# A helical minibinder on the surface of a toxin

The surface covered by this binder combined helices, strands and loops of its target, a toxin, and mixed aromatic side chains with polar and charged ones. The binder was a helical protein of 91 residues that met this surface mainly through its second helix.

Target sequence: MNSSFRITPRAASDLRDIAGYTLMTWGRKQRDDYLRELDKRFNWLAENPTRGKPREDIREGYRSYSQGSHVIFYLVRDTCIDIIGVLHQRMDVLSYFDESDQ

Starting binder sequence: SVMKDIKKIQSYMAQAKEILDKAAAKGAYEFAEELMKKWMILSLEFFALKAEAKRAGDLESVADDVKALKKKVKKELKELKKAAKKEEAAQ

In silico complex, binder last:
């Protein structure tokens, strides 16, 4: 089963922020472990795209899945998924997606 | 003040890291690894709270949440110090 994911520029920025903070506060091992778990989840969602919660309250086609302290937002495409955001669970989701299209 | 509370949280996080780094250096790897995961989760909550304040452009908008997080982190640090003493005694 050859499933894949792509990461939008906004989601990449989210991941850079997470990576930078975890590195600065807890070091390389903790950063790498956390990012590895996120990567495993992205692959799992690509193979199981309907396991995420529909989020049409935000926009048609959006789905989300909670992982650790974050919520992964994604879109299902014909042959892959697009990771469109990785937000901490306390953050305002609607405000995040209303700011800009990236 | 909110800024004073933020600095307290930063201090508690630094103390926790020092305790857990010392435990790992003395070979208490299982103890240190499990608690470092818990403390990284607390740190990510703190990071998100600071990001929320920056987005709002108003530090006072998160004052109550910061105060609540300070109490939570202080409590967790107290528990960590207690657990670290118990782990050291078991060495």
């Amino acid at each position: 089963m050859n499933s894949s994911f792509r990461i939008t520029p906004r989601a990449a920025s989210d991941l850079r922020d997470i990576a930078g903070y975890t590195l600065m506060t807890w070091g390389r091992k903790q950063r790498d472990d956390y990012l590895r778990e996120l990567d495993k989840r992205f692959n799992w969602l690509a193979e199981n795209p309907t396991r995420g919660k529909p989020r049409e309250d935000i926009r048609e086609g959006y789905r989300s899945y909670s992982q650790g302290s974050h919520v992964i937002f994604y879109l299902v495409r014909d042959t892959c998924i697009d990771i469109i955001g990785v937000l901490h669970q306390r953050m305002d989701v609607l405000s995040y997606f209303d700011e800009s299209d990236q | 003040s909110v800024m004073k509370d933020i600095k307290k949280i930063q201090s508690y996080m630094a103390q926790a890291k020092e305790i857990l780094d010392k435990a790992a250096a003395k070979g208490a790897y299982e103890f240190a690894e499990e608690l470092m995961k818990k403390w990284m989760i607390l740190s990510l909550e703190f990071f998100a709270l600071k990001a929320e304040a920056k987005r709002a452009g108003d530090l006072e908008s998160v004052a109550d949440d910061v105060k609540a997080l300070k109490k939570k982190v202080k409590k967790e640090l107290k528990e960590l110090k207690k657990a670290a003493k118990k782990e050291e005694a078991a060495q």

All structures and binding effects described here were predicted by computation, and none was measured. Each step changed the binder and was compared with the baseline, the best design up to that point.

## Step 1: M13→F and L44→F

Binder M13, in the first helix, had no steady partner, while L44, in the second, rested on target Y34 and H70. Scoring M13→F with L44→F suggested far better binding, and the pair entered the baseline.

F13 reached target W26, which binder L20 no longer touched. F44 kept the leucine's partners and added target I18, Y21, T22 and S69. The larger rings probably buried more nonpolar surface, although their contributions were not separated.

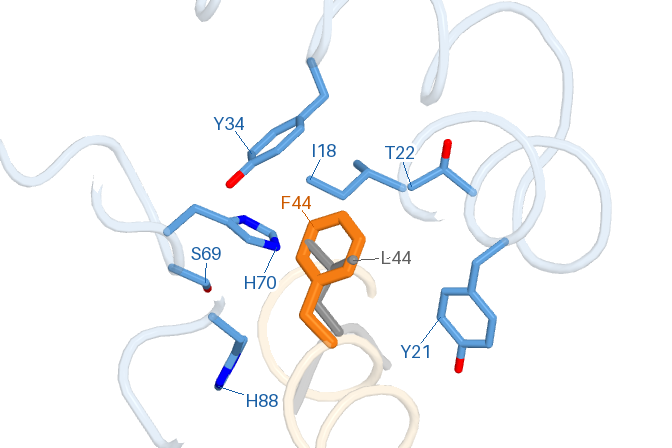
L44→F, with the old side chain in gray, the new one in orange and target residues, including I18, Y21, Y34 and H70, in blue. The close-ups each come from a single predicted structure, whose polar contacts are dashed; some don't hold up in repeat predictions, and the text doesn't count them.

## Step 2: E33→S

Binder E33, in the second helix, lay near the like charge of target D33. For the E33→S variant, the predicted strength of binding shrank, and the baseline stood.

Serine made no lasting contact. Removing a repulsion would ordinarily help, so these contacts did not explain the result.

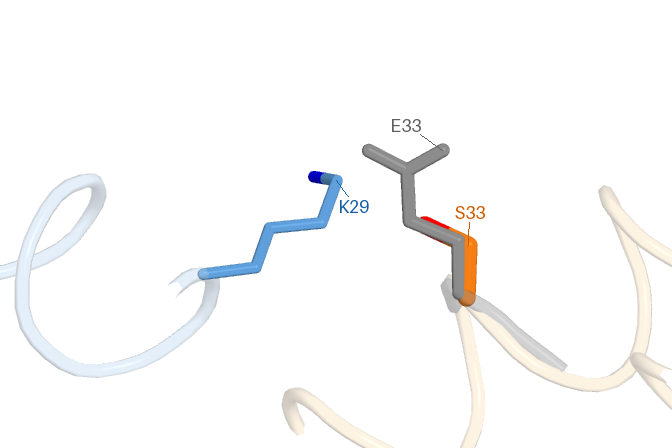
E33→S beside target K29.

## Step 3: E33→T and F44→Q

E33→T altered the same acid near target D33, while F44→Q replaced the ring lying among target I18, Y21, T22, Y34, S69 and H70. The prediction amounted to a large setback, and neither change was kept.

The binder could not be placed reliably on the toxin. A polar amide plausibly suited the ring's largely hydrophobic site poorly, though threonine may have shared the cost.

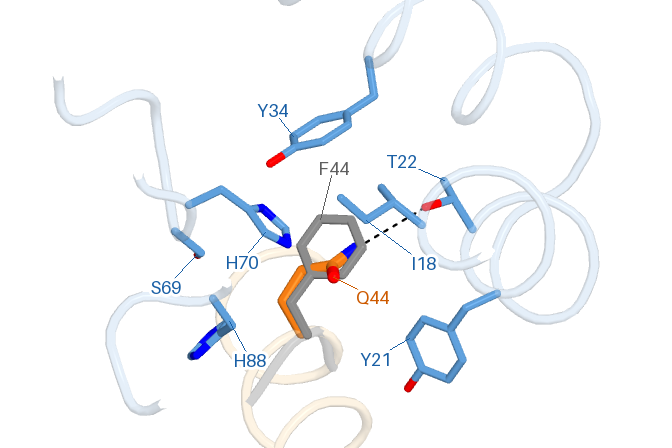
F44→Q among target I18, Y21, Y34 and H70.

## Step 4: I41→L and F44→S

Binder I41 only grazed target S69, one helical turn from F44 and its broad contact around target Y34. Assessment of I41→L with F44→S suggested far poorer binding, so the baseline remained.

L41 settled against target S69, while S44 touched target Y21 and hydrogen-bonded to S69 and H88. Binder S43 lost its hold on Y21. The new hydrogen bonds apparently could not repay the loss of aromatic packing.

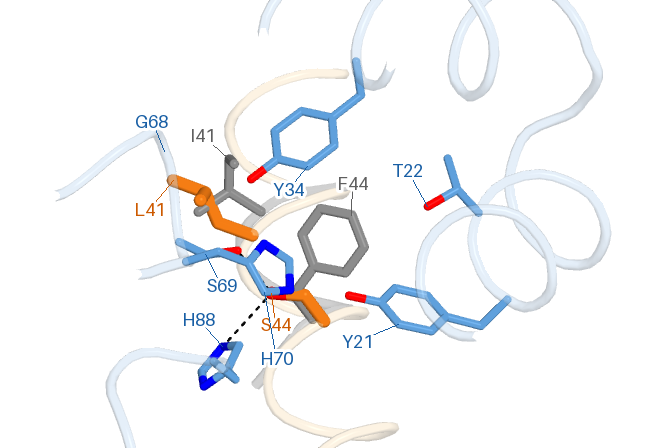
F44→S and I41→L with target Y21, Y34, S69 and H88.

## Step 5: F47→L

Binder F47, in the second helix, lay against target D17 and Y21. With F47→L, the computed strength of binding grew greatly, and leucine was carried forward.

L47 kept Y21 and left D17. Elsewhere, binder E33, L49 and E52 gained contact with target K29, R90 and M91, respectively, while binder S43 lost its backbone hydrogen bond to Y21 and F44 left target S69. A smaller hydrophobic group may have relieved crowding beside the aspartate and let the helix settle.

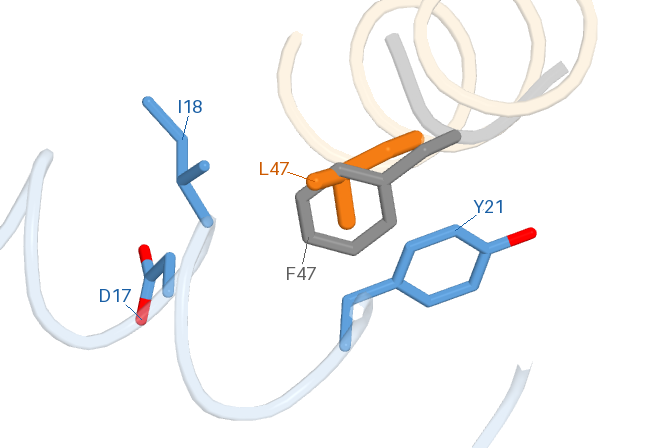
F47→L next to target D17, I18 and Y21.

## Step 6: L49→D and A51→Q

Further along that helix, binder L49 leaned on target R90 and A51 scarcely reached target M91. In summary, L49→D with A51→Q was a predicted improvement, and both joined the baseline.

Q51 hydrogen-bonded to target D17, whereas D49 only brushed R90. Binder F46 gained target Y21, L47 gained target I18, and A48 left R90. Glutamine's reach toward the carboxylate offered a plausible explanation, but neither change was tested alone.

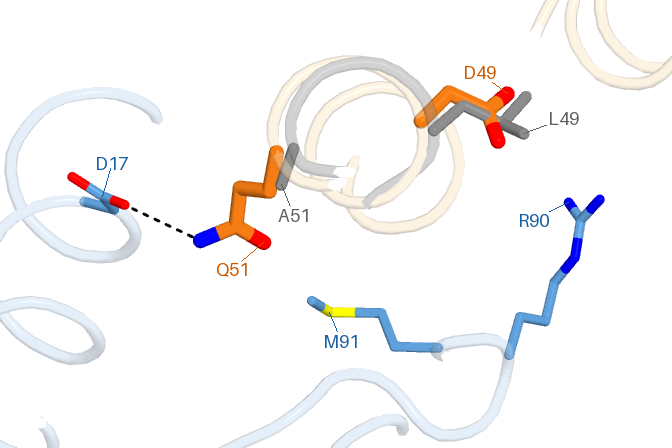
A51→Q and L49→D with target D17, R90 and M91.

## Step 7: E45→G and A48→L

Binder E45 formed a salt bridge with target R90, and A48 sat against target H88 and M91. Scoring E45→G with A48→L suggested poorer binding, and both were set aside.

The G45 backbone hydrogen-bonded to H88 and R90, and L48 added R90 to the alanine's partners. However, binder E52 lost target M91 and D92, and binder R55 lost target Y96. Glycine may have destabilized the helix, or leucine may have wedged it away from the target loop.

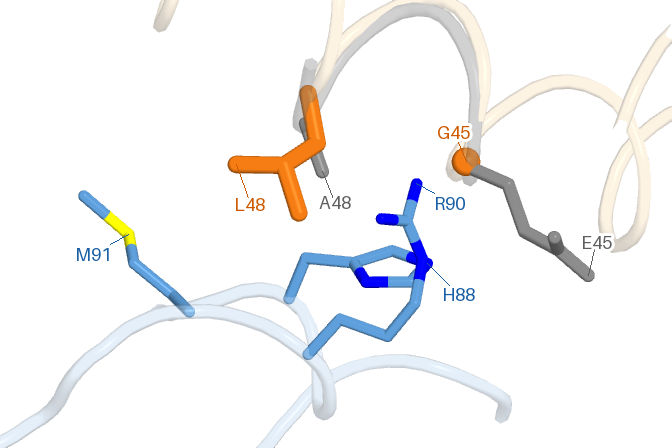
A48→L and E45→G facing target H88, R90 and M91.

## Step 8: M40→F and E52→I

Binder M40 nestled among target T22, W26, Q30 and Y34, while E52 touched target M91 and hydrogen-bonded to the backbone of D92. For M40→F with E52→I, modelled binding weakened sharply, leaving the baseline in place.

F40 kept the same neighbours and I52 kept M91, but the hydrogen bond vanished and the binder shifted. Its E33 lost a salt bridge to target K29, and its A48 left M91. Either a rigid ring in place of flexible methionine or the missing carboxylate could have been responsible.

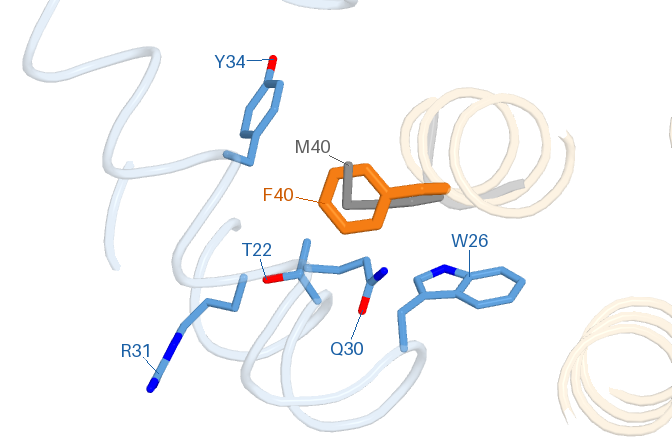
M40→F among target T22, W26, Q30 and Y34.

## Step 9: F13→E

F13→E put an acid where the binder's first helix presented a ring to target W26. The computed result was a large setback, and phenylalanine stayed.

No dependable bound arrangement emerged. This single change suggested that the tryptophan needed a nonpolar cover, which a strongly hydrated carboxylate could not supply.

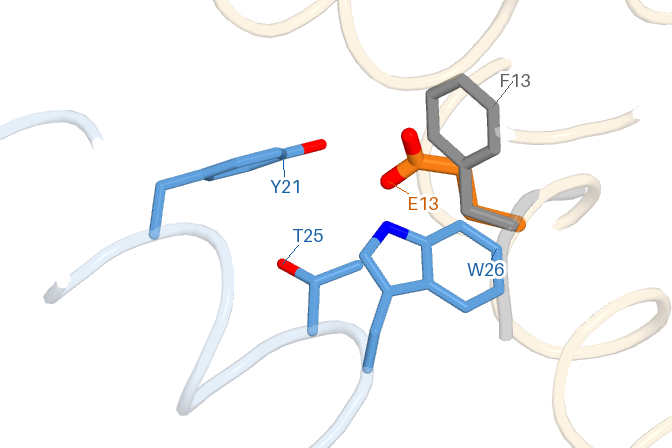
F13→E overlaid on the baseline pose, with target Y21, T25 and W26.

## Step 10: E45→W

Binder E45 lay along target R90 and paired with its charge. Evaluation of E45→W suggested essentially unchanged binding, and the baseline kept glutamate.

W45 spread over target H88, Q89 and R90. Binder Q51 and E52 gained target M91 and R90, respectively, while R55 left target Y96. Added packing may have roughly balanced the lost salt bridge.

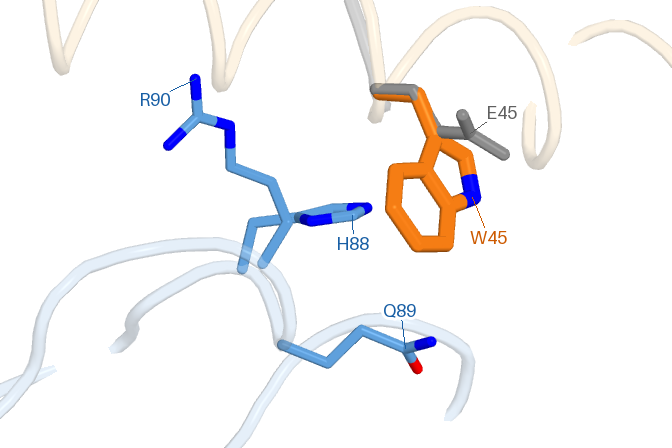
E45→W beside target H88, Q89 and R90.

## Step 11: K17→I and W39→F

Binder K17, in the first helix, lay across target T25 and W26, and binder W39 met W26 from the second. For K17→I with W39→F, the expected strength of binding fell steeply, and neither was adopted.

Both new residues touched W26, but I17 missed T25, and binder F46 and R55 lost target Y21 and Y96, respectively. The shorter side chains probably enclosed the tryptophan less fully.

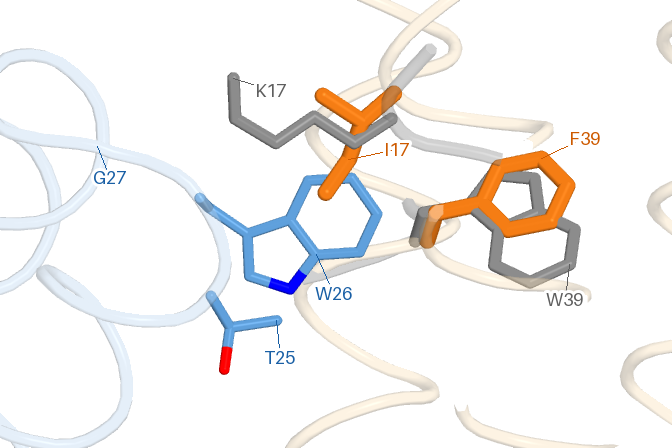
K17→I and W39→F around target T25, W26 and G27.

## Step 12: K17→Y and F44→Q

K17→Y replaced the lysine on target T25 and W26, and F44→Q replaced the ring that now rested on target I18, Y34 and H70. Together they were a large predicted setback, and the baseline held.

The binder's position was too uncertain to assign contacts. As in steps 3 and 4, a polar residue at position 44 was a likely cause, although it always came with another change.

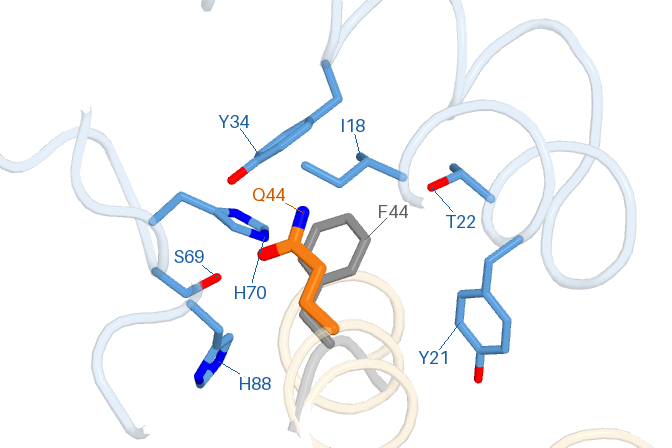
F44→Q overlaid on the baseline pose, with target I18, Y34 and H70.

## Step 13: M36→L and E45→W

In the second helix, binder M36 touched target W26 and Q30, and E45 paired with target R90. Scoring M36→L with E45→W suggested far poorer binding, and the pair was dropped.

The complex could not be modelled with confidence. Because E45→W alone had been neutral, suspicion fell on M36→L, whose branched side chain may have fitted less well than slender methionine.

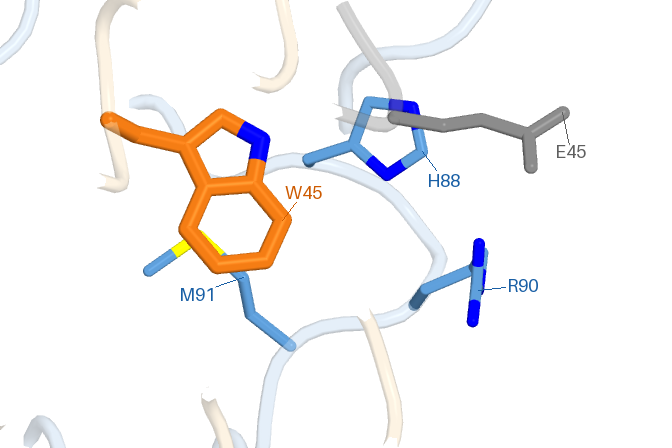
E45→W overlaid on the baseline pose, with target H88, R90 and M91.

## Step 14: M40→K and D65→E

Binder M40 occupied the space among target T22, W26, Q30 and Y34, while D65, in the third helix, skimmed target R90. With M40→K and D65→E, predicted binding weakened, so the baseline was retained.

K40 kept W26 and hydrogen-bonded to Q30 but gave up T22 and Y34. E65 had no regular partner, and binder K72 came near the like charge of R90. Reduced packing and added repulsion may both have mattered.

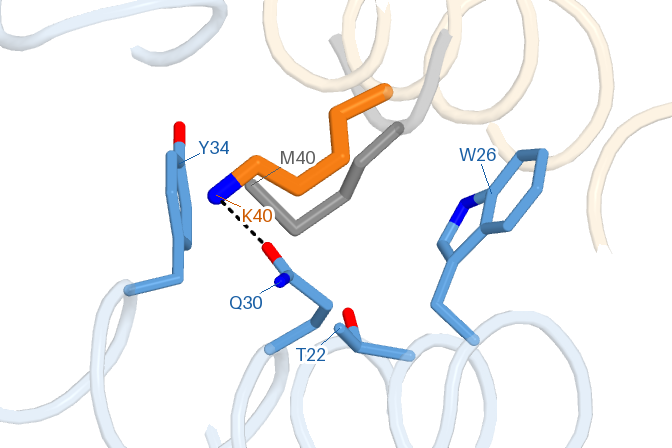
M40→K with target T22, W26, Q30 and Y34.

## Step 15: E52→F

E52→F replaced the binder glutamate that touched target M91 and hydrogen-bonded to the D92 backbone. The modelled outcome was a setback, and glutamate stayed.

F52 found no stable contact, and binder K72 again approached target R90. Like isoleucine in step 8, the new side chain could not accept a hydrogen bond, which probably loosened the hold on this loop.

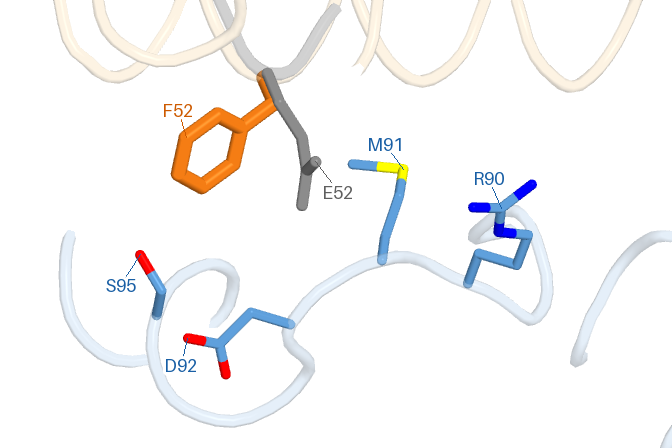
E52→F near target R90, M91, D92 and S95.

## Step 16: L47→F and R55→K

Binder L47 rested on target I18 and Y21, and R55 on target Y96. Assessment of L47→F with R55→K suggested poorer binding, and neither was kept.

F47 returned to target D17 and Y21, while K55 only grazed target D92, S95 and E99. Despite gains at binder S43 and E45, F46 and A48 lost packing and Q51 lost its hydrogen bond to D17. Renewed crowding would agree with step 5, though lysine may have contributed.

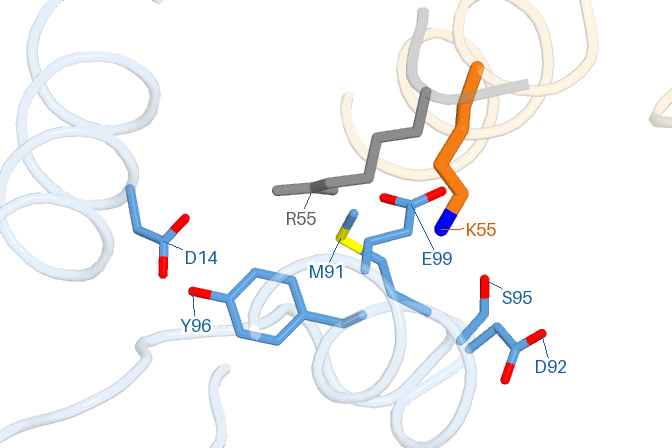
R55→K near target D92, S95, Y96 and E99.

## What the target wanted from a binder

The best design was the baseline from step 6, carrying M13→F, L44→F, F47→L, L49→D and A51→Q. It was predicted to bind far better than the start, with a confidently modelled interface.

Final binder sequence: SVMKDIKKIQSYFAQAKEILDKAAAKGAYEFAEELMKKWMILSFEFLADKQEAKRAGDLESVADDVKALKKKVKKELKELKKAAKKEEAAQ

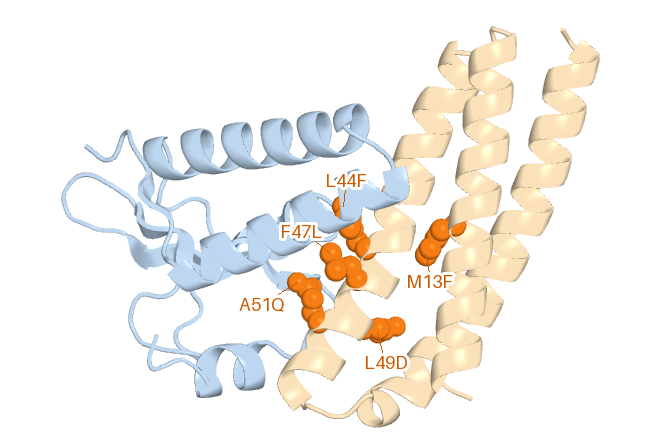
The whole final complex, with the target in pale blue, the binder in pale orange and side chains that differ from the start as orange spheres.

The predictions favored enclosing target W26 with aromatic or long, flexible side chains, supplied by binder F13, K17, M36, W39 and M40, with a hydrogen bond from S43. They also favored an aromatic ring at binder position 44, against target I18, Y34 and H70, and the smaller leucine at 47, against I18 and Y21. Around this core, the preferred design paired binder E33 with target K29, Q51 with target D17, and E52 with the target D92 backbone. Position 45 accepted glutamate or tryptophan beside target R90.

Single changes argued against an acid at binder position 13, serine at 33, and phenylalanine at 47 or 52. Paired changes argued, less directly, against polar residues at 44, replacing either methionine, shortening 17 and 39, and combining glycine at 45 with added bulk at 48.